# Substitutions in a minibinder against an HTH arsR-type protein

The starting design was a 94-residue minibinder with three helices, modelled against an HTH arsR-type domain-containing protein.

Target: MELRMINESSSEEILKDIKSTLEEIKAILVLLNQDRLEEMKKRLLPEGSVKKQIYDLCDGTKTTTEMAQIIGKTESYVRSYLSILRRQGLVRSVKKDGKLLHEQIF

Starting binder: DDEIEELKEEILEEVEEQIKILEHILEFEEDEDEDDDDDDDDDPDPKPKRSEFKEFLKIFKRFFKTLKSGGYNVEILIKAVKKLQPLLLRMIAA

Predicted starting complex, target first:
Amino acid sequence: MELRMINESSSEEILKDIKSTLEEIKAILVLLNQDRLEEMKKRLLPEGSVKKQIYDLCDGTKTTTEMAQIIGKTESYVRSYLSILRRQGLVRSVKKDGKLLHEQIF
Amino acid sequence: DDEIEELKEEILEEVEEQIKILEHILEFEEDEDEDDDDDDDDDPDPKPKRSEFKEFLKIFKRFFKTLKSGGYNVEILIKAVKKLQPLLLRMIAA
Repeated sequence: MELRMINESSSEEILKDIKSTLEEIKAILVLLNQDRLEEMKKRLLPEGSVKKQIYDLCDGTKTTTEMAQIIGKTESYVRSYLSILRRQGLVRSVKKDGKLLHEQIF
Repeated sequence: DDEIEELKEEILEEVEEQIKILEHILEFEEDEDEDDDDDDDDDPDPKPKRSEFKEFLKIFKRFFKTLKSGGYNVEILIKAVKKLQPLLLRMIAA
């Protein structure tokens, strides 16, 4: 059954169903185009580059500060690359427990 | 109350994210089409997925525009998601 109607708890349930459906669609889109997306990533993330190093650290568990410490760069340096990665659709930033964490989109 | 607004924001972010993914897929497909254009005999076009991804992108952009303008009526969101399902099934079957 697709979506149900009515009260406030029903509205929250419907929004959760919509979000879950979108996440399933995303997973399928990525799976169907995995080879193409990997080729695009290779072009945007050259091997050995700091951009790729920052992207690889975006596992959803690290703040900008933690990434800067790992790479040995300033927060401002890492933040600049995160901005580029977000604009290119490679990384998203998520607020969790009052921290801004960064994770790969694909 | 706050949970509902968080869910709406999360949905907006997800839609925006999928628009970016679709744009990457379509951009890559266009490059491939340029290389492979007229070499085949009467064989069908090897890229039937291109039109389906273009339809997905169009629906997602409309969805994103509706959400961003603050017009997130739940019934409108449900209709948009229902339009995506048959397109997805066609892509899986291909």

All structures and outcomes here were computed, not measured in an assay.

The binder's first helix ran along the target from E12 to M40 and also reached target R92, I105 and F106. Its second and third helices covered the target's hydrophobic stripe, including I14, I18, L22, I25 and L29. This design was the first baseline, meaning the best so far.

## Trial 1: L to Q at position 7, L to E at position 22

Binder L7 lay against target E12, L15 and K16, and binder L22 against target L29. With both substitutions, predicted affinity fell. No reliable pose emerged, perhaps because polar groups suited these leucine contacts poorly.

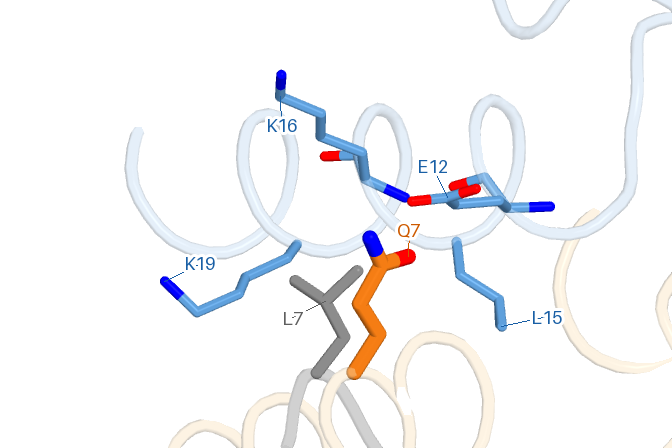
L to Q at position 7 near target E12, L15, K16 and K19, with the old side chain gray, the new orange and the target blue. In every panel, a dashed line is a polar contact in that particular model; a bond that most other predictions lack is treated as absent in the text.

## Trial 2: L to M at position 88

Binder L88 touched target I25 and I28. Predicted affinity rose with methionine, which entered the baseline. It kept the same partners, and its longer, flexible side chain may have fitted them more closely.

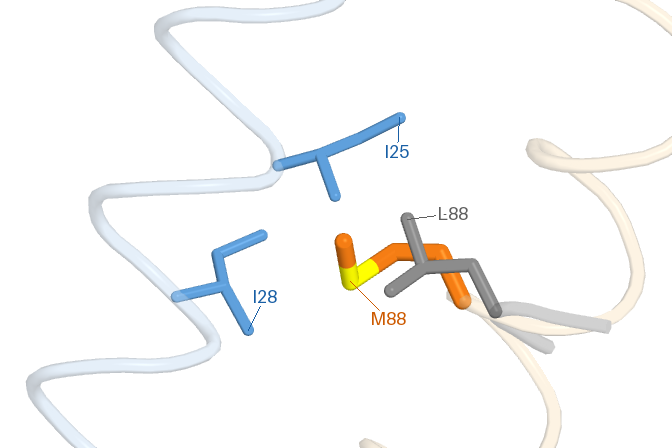
L to M at position 88, beside target I25 and I28.

## Trial 3: D to S at position 1, E to A at position 17, M to E at position 88

Binder D1 had no stable partner, E17 paired with target K26 and touched I105, and M88 met target I25 and I28. Predicted binding was stronger, and all three were kept.

Binder S1 made a backbone hydrogen bond to target E8, A17 only grazed the target, and E88 retained target I25 alone. No single substitution could be credited.

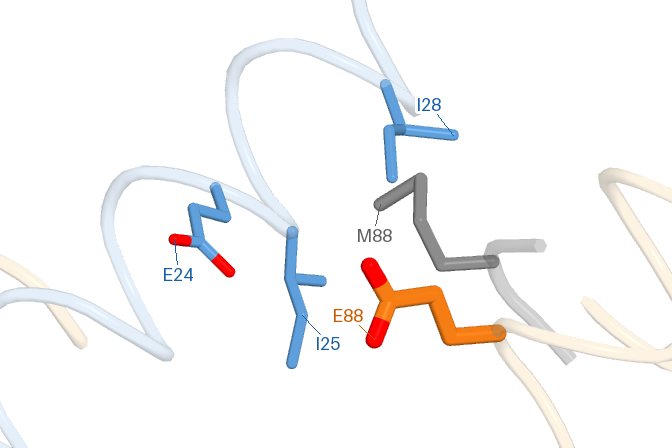
M to E at position 88, beside target E24, I25 and I28.

## Trial 4: E to A at position 10, E to R at position 14

Binder E10 formed a salt bridge with target K19, and E14 did so with target K26 and R92. Predicted affinity fell sharply.

The pose shifted and those bridges vanished. Binder R14 paired with target E23 but sat near the positive K19. This mostly basic patch probably preferred acidic partners.

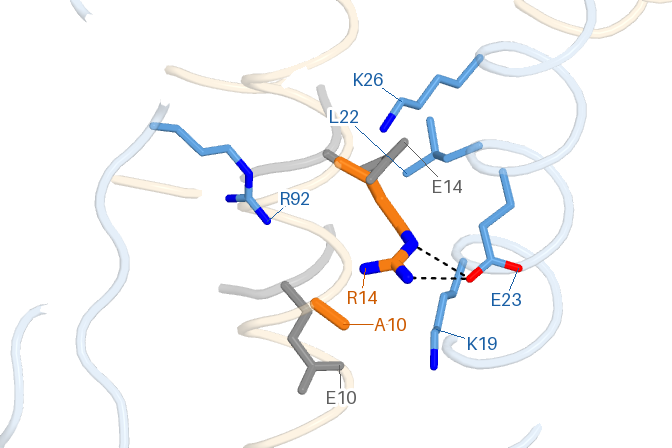
E to A at position 10 and E to R at position 14, near target K19, E23, K26 and R92.

## Trial 5: F to V at position 28, E to F at position 88

Binder F28 rested on target R43, and E88 on target I25. The pair was superior by the score and was carried forward.

Binder V28 met target R36, E39 and M40, while F88 covered target I25 and I28. Binder I21 and I25 also gained target L37. Better nonpolar packing was plausible, from either substitution or both.

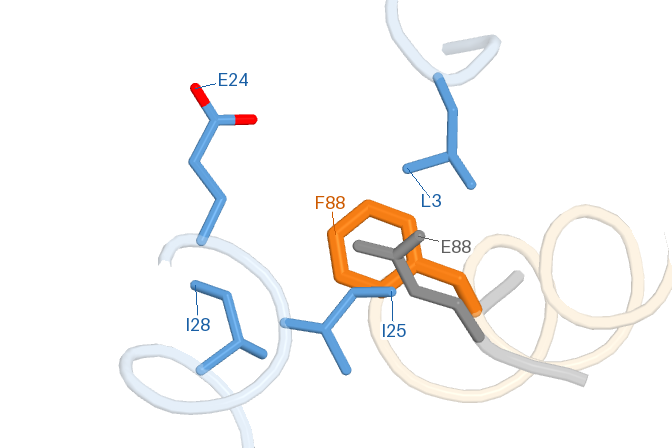
E to F at position 88, near target L3, E24, I25 and I28.

## Trial 6: K to A at position 20, H to M at position 24, M to L at position 91

Binder K20 touched target G89, and M91 touched target I28, L29 and L32. Binder H24 lay against target M40 and F106, hydrogen bonding to the Q88 backbone. Predicted binding was much weaker.

Binder A20 and L91 made only glancing contact, and M24 packed without the hydrogen bond. Any of these losses could have mattered.

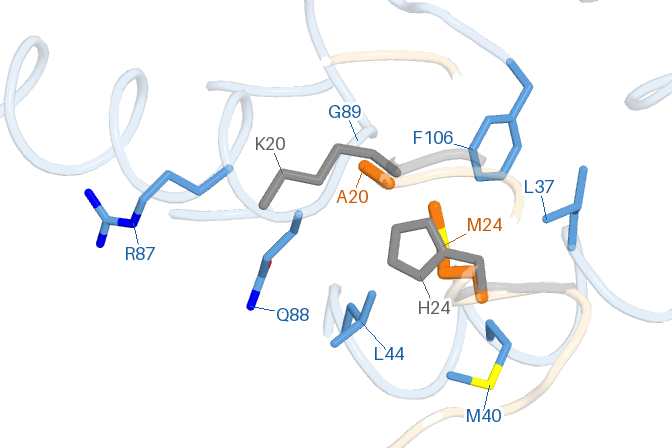
K to A at position 20 and H to M at position 24, near target M40, Q88, G89 and F106.

## Trial 7: H to M at position 24

This trial changed only binder H24, the partner of target M40, Q88 and F106. Predicted affinity was far lower.

Methionine touched target L37, M40 and F106 but could not replace histidine's hydrogen bond. Nonpolar contact apparently did not compensate.

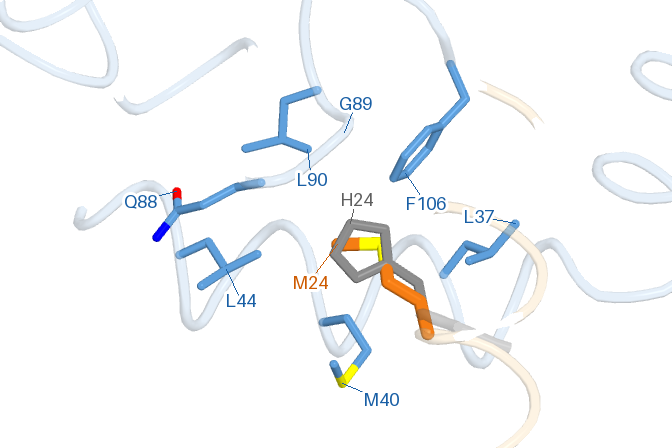
H to M at position 24, near target L37, M40, Q88 and F106.

## Trial 8: E to N at position 10, L to M at position 84

Binder E10 was paired with target K19, and L84 touched target I25. The variant was greatly inferior by the score.

Neutral N10 still reached target K19 but without a salt bridge, and M84 had no lasting contact. Either loss might have been responsible.

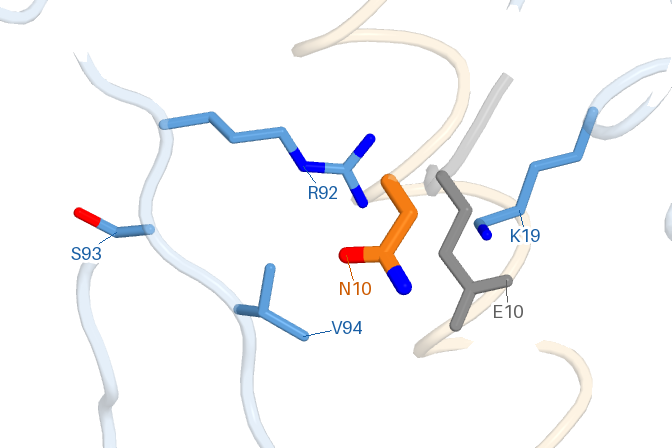
E to N at position 10, near target K19, R92, S93 and V94.

## Trial 9: E to K at position 3, D to E at position 31

Binder E3 only brushed target E12, and D31 formed a salt bridge with target R43. Predicted affinity was higher, so both joined the baseline.

Binder K3 settled against target E12, and E31 kept the bridge. Removing an acid near target E12 may have helped, as may glutamate's extra reach at position 31.

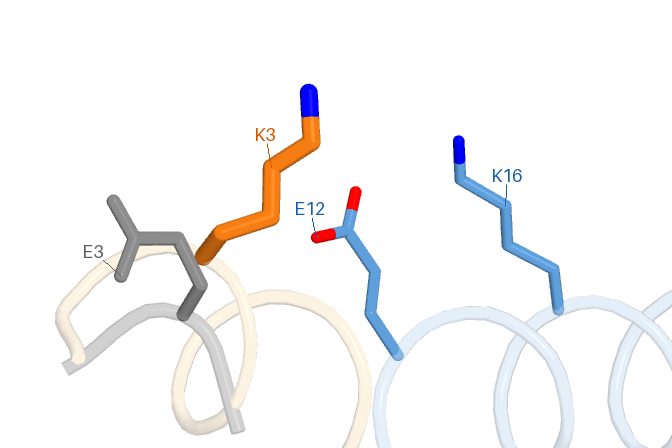
E to K at position 3, beside target E12 and K16.

## Trial 10: A to N at position 17, H to D at position 24

Binder A17 skimmed target R92 and I105, while H24 sat among target M40, Q88 and F106. Predicted binding weakened greatly.

The complex had no dependable pose. A short, charged aspartate plausibly suited histidine's largely nonpolar site poorly, though asparagine could also have contributed.

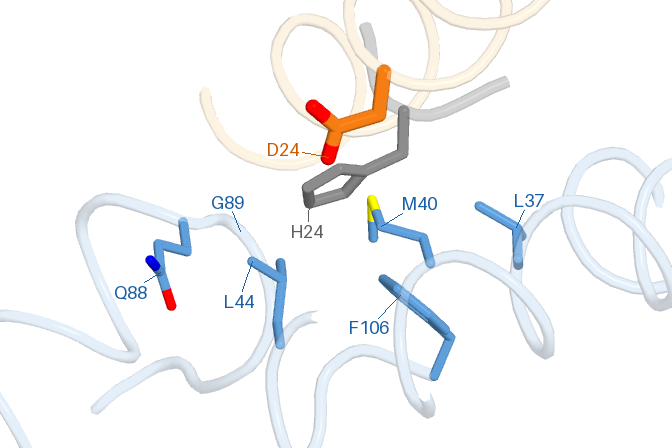
H to D at position 24, near target L37, M40, Q88 and F106.

## Trial 11: E to R at position 29

Binder E29 formed a salt bridge with target R36. Predicted affinity fell. The new arginine put two positive charges together, likely turning attraction into repulsion, and binder F53 lost target L29 and N33.

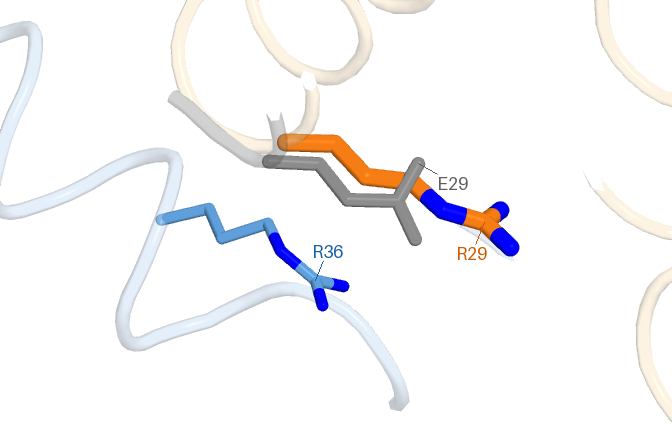
E to R at position 29, beside target R36.

## Trial 12: H to M at position 24

In the updated baseline, binder H24 still touched target M40 and F106 and bonded to the Q88 backbone. Predicted binding was weaker, though by less than in trial 7. Methionine kept both packing partners, again pointing to the missing hydrogen bond.

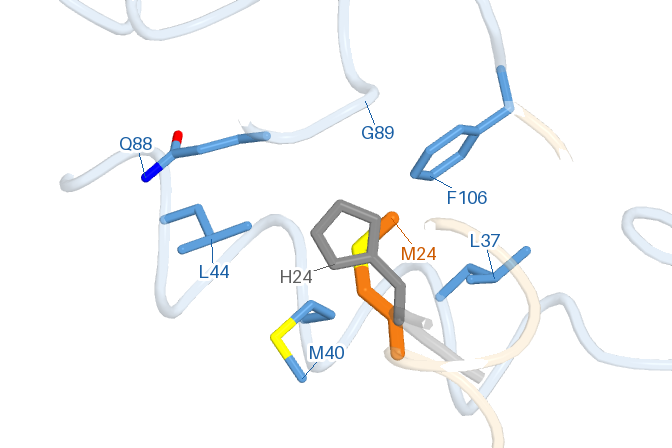
H to M at position 24, near target M40, Q88 and F106.

## Trial 13: A to E at position 17

Binder A17 had minimal contact with target R92 and I105. Restoring the original glutamate made predicted affinity much lower.

Binder E17 formed salt bridges with target K26 and R92, but binder E14 lost its bridge to R92. The neighboring acids may have competed, so an added ion pair was no guarantee of improvement.

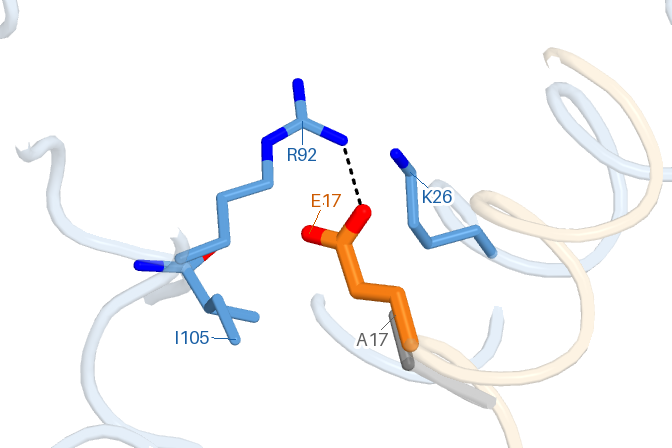
A to E at position 17, near target K26, R92 and I105.

## Trial 14: I to V at position 4, F to Q at position 63, I to A at position 78

Binder I4, F63 and I78 touched target L15, L22 and I14, respectively. Predicted affinity fell steeply.

Binder V4 kept its partner, but Q63 had no stable contact and A78 only grazed target I18. Thinner coverage of the hydrophobic stripe was the likely cost.

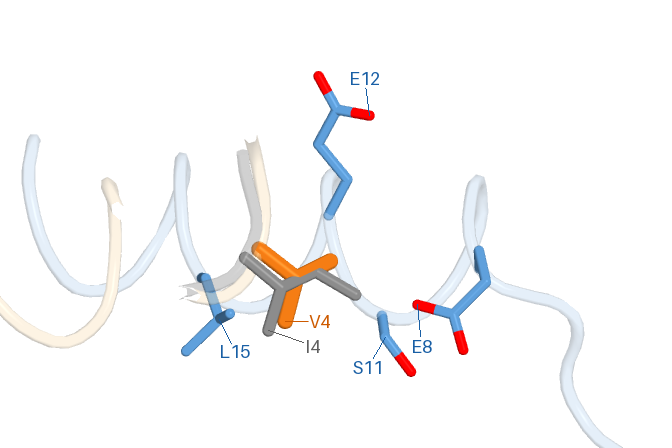
I to V at position 4, near target E8, S11, E12 and L15.

## Trial 15: K to Y at position 3, L to F at position 77

Binder K3 rested on target E12, and L77 hardly reached target L15 and I18. This pair was far inferior by the score.

Binder Y3 touched target E12 and K16, and F77 met target I18. However, binder F56, F63 and V81 lost contacts, suggesting that the added bulk disturbed nearby packing.

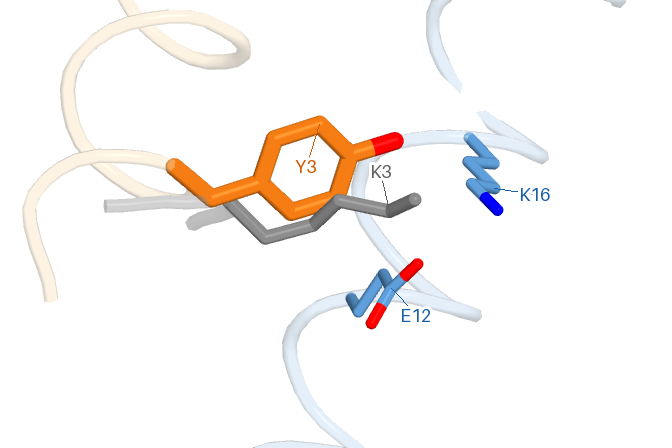
K to Y at position 3, beside target E12 and K16.

## Trial 16: E to R at position 13, F to K at position 63

Binder E13 lay lightly against target R92, S93 and V94, and F63 covered target L22. Predicted binding became much weaker.

No trustworthy pose was found. Arginine near target R92 and lysine against the hydrophobic stripe were both possible causes.

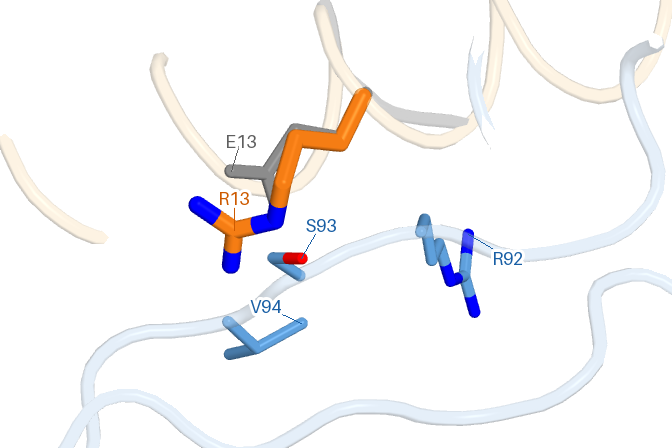
E to R at position 13, near target R92, S93 and V94.

## Trial 17: I to V at position 4, Q to R at position 18, V to I at position 74

Binder I4 touched target L15, and V74 touched target I14. Binder Q18 hydrogen bonded to the backbone of target L22 and lay against K26. Predicted affinity dropped substantially.

The pose was unresolved. A bulky cation beside target K26 was the likeliest culprit, but it was not tested alone.

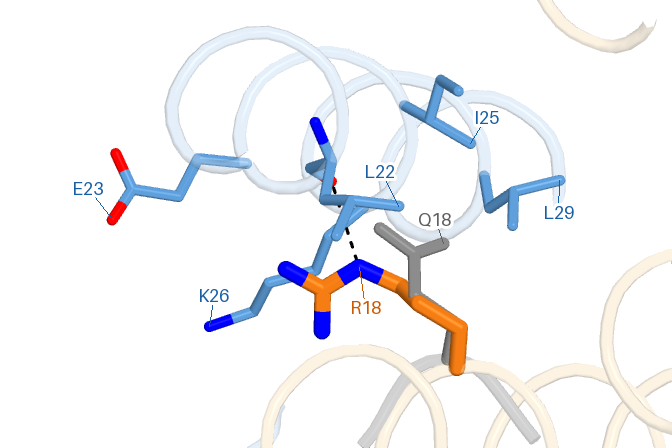
Q to R at position 18, near target L22, E23, K26 and L29.

## The final design and what the target wants

The best design came from trial 9. It differed from the start at S1, K3, A17, V28, E31 and F88, with much higher predicted affinity and a confidently modelled interface.

Final binder: SDKIEELKEEILEEVEAQIKILEHILEVEEEEDEDDDDDDDDDPDPKPKRSEFKEFLKIFKRFFKTLKSGGYNVEILIKAVKKLQPLFLRMIAA

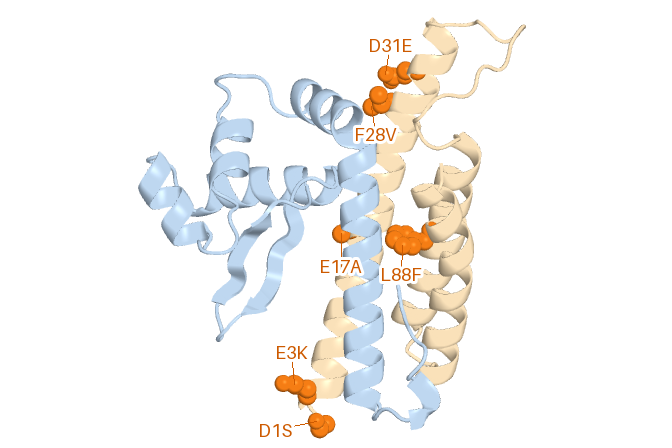
The final complex, with the target pale blue, the binder pale orange and side chains that differ from the start as orange spheres.

The predictions favored nonpolar coverage of the target's stripe from I14 to L32, supplied by binder L7, I11, L22, F60, F63, I78, L84, F88 and M91, among others. Position 88 tolerated varied chemistry, with phenylalanine in the best design.

Around that stripe, they favored binder acids at positions 10, 14, 29 and 31, facing target K19, K26 and R92, R36, and R43, respectively. Binder Q18 and H24 supplied hydrogen bonds to the target backbone. Single substitutions gave the clearest support for histidine at 24, alanine at 17 and glutamate at 29.

The predictions argued against methionine at binder position 24, a second acid at 17 and positive charges facing the target's basic residues. Combined substitutions also cautioned against shrinking the stripe's hydrophobic partners or making them polar.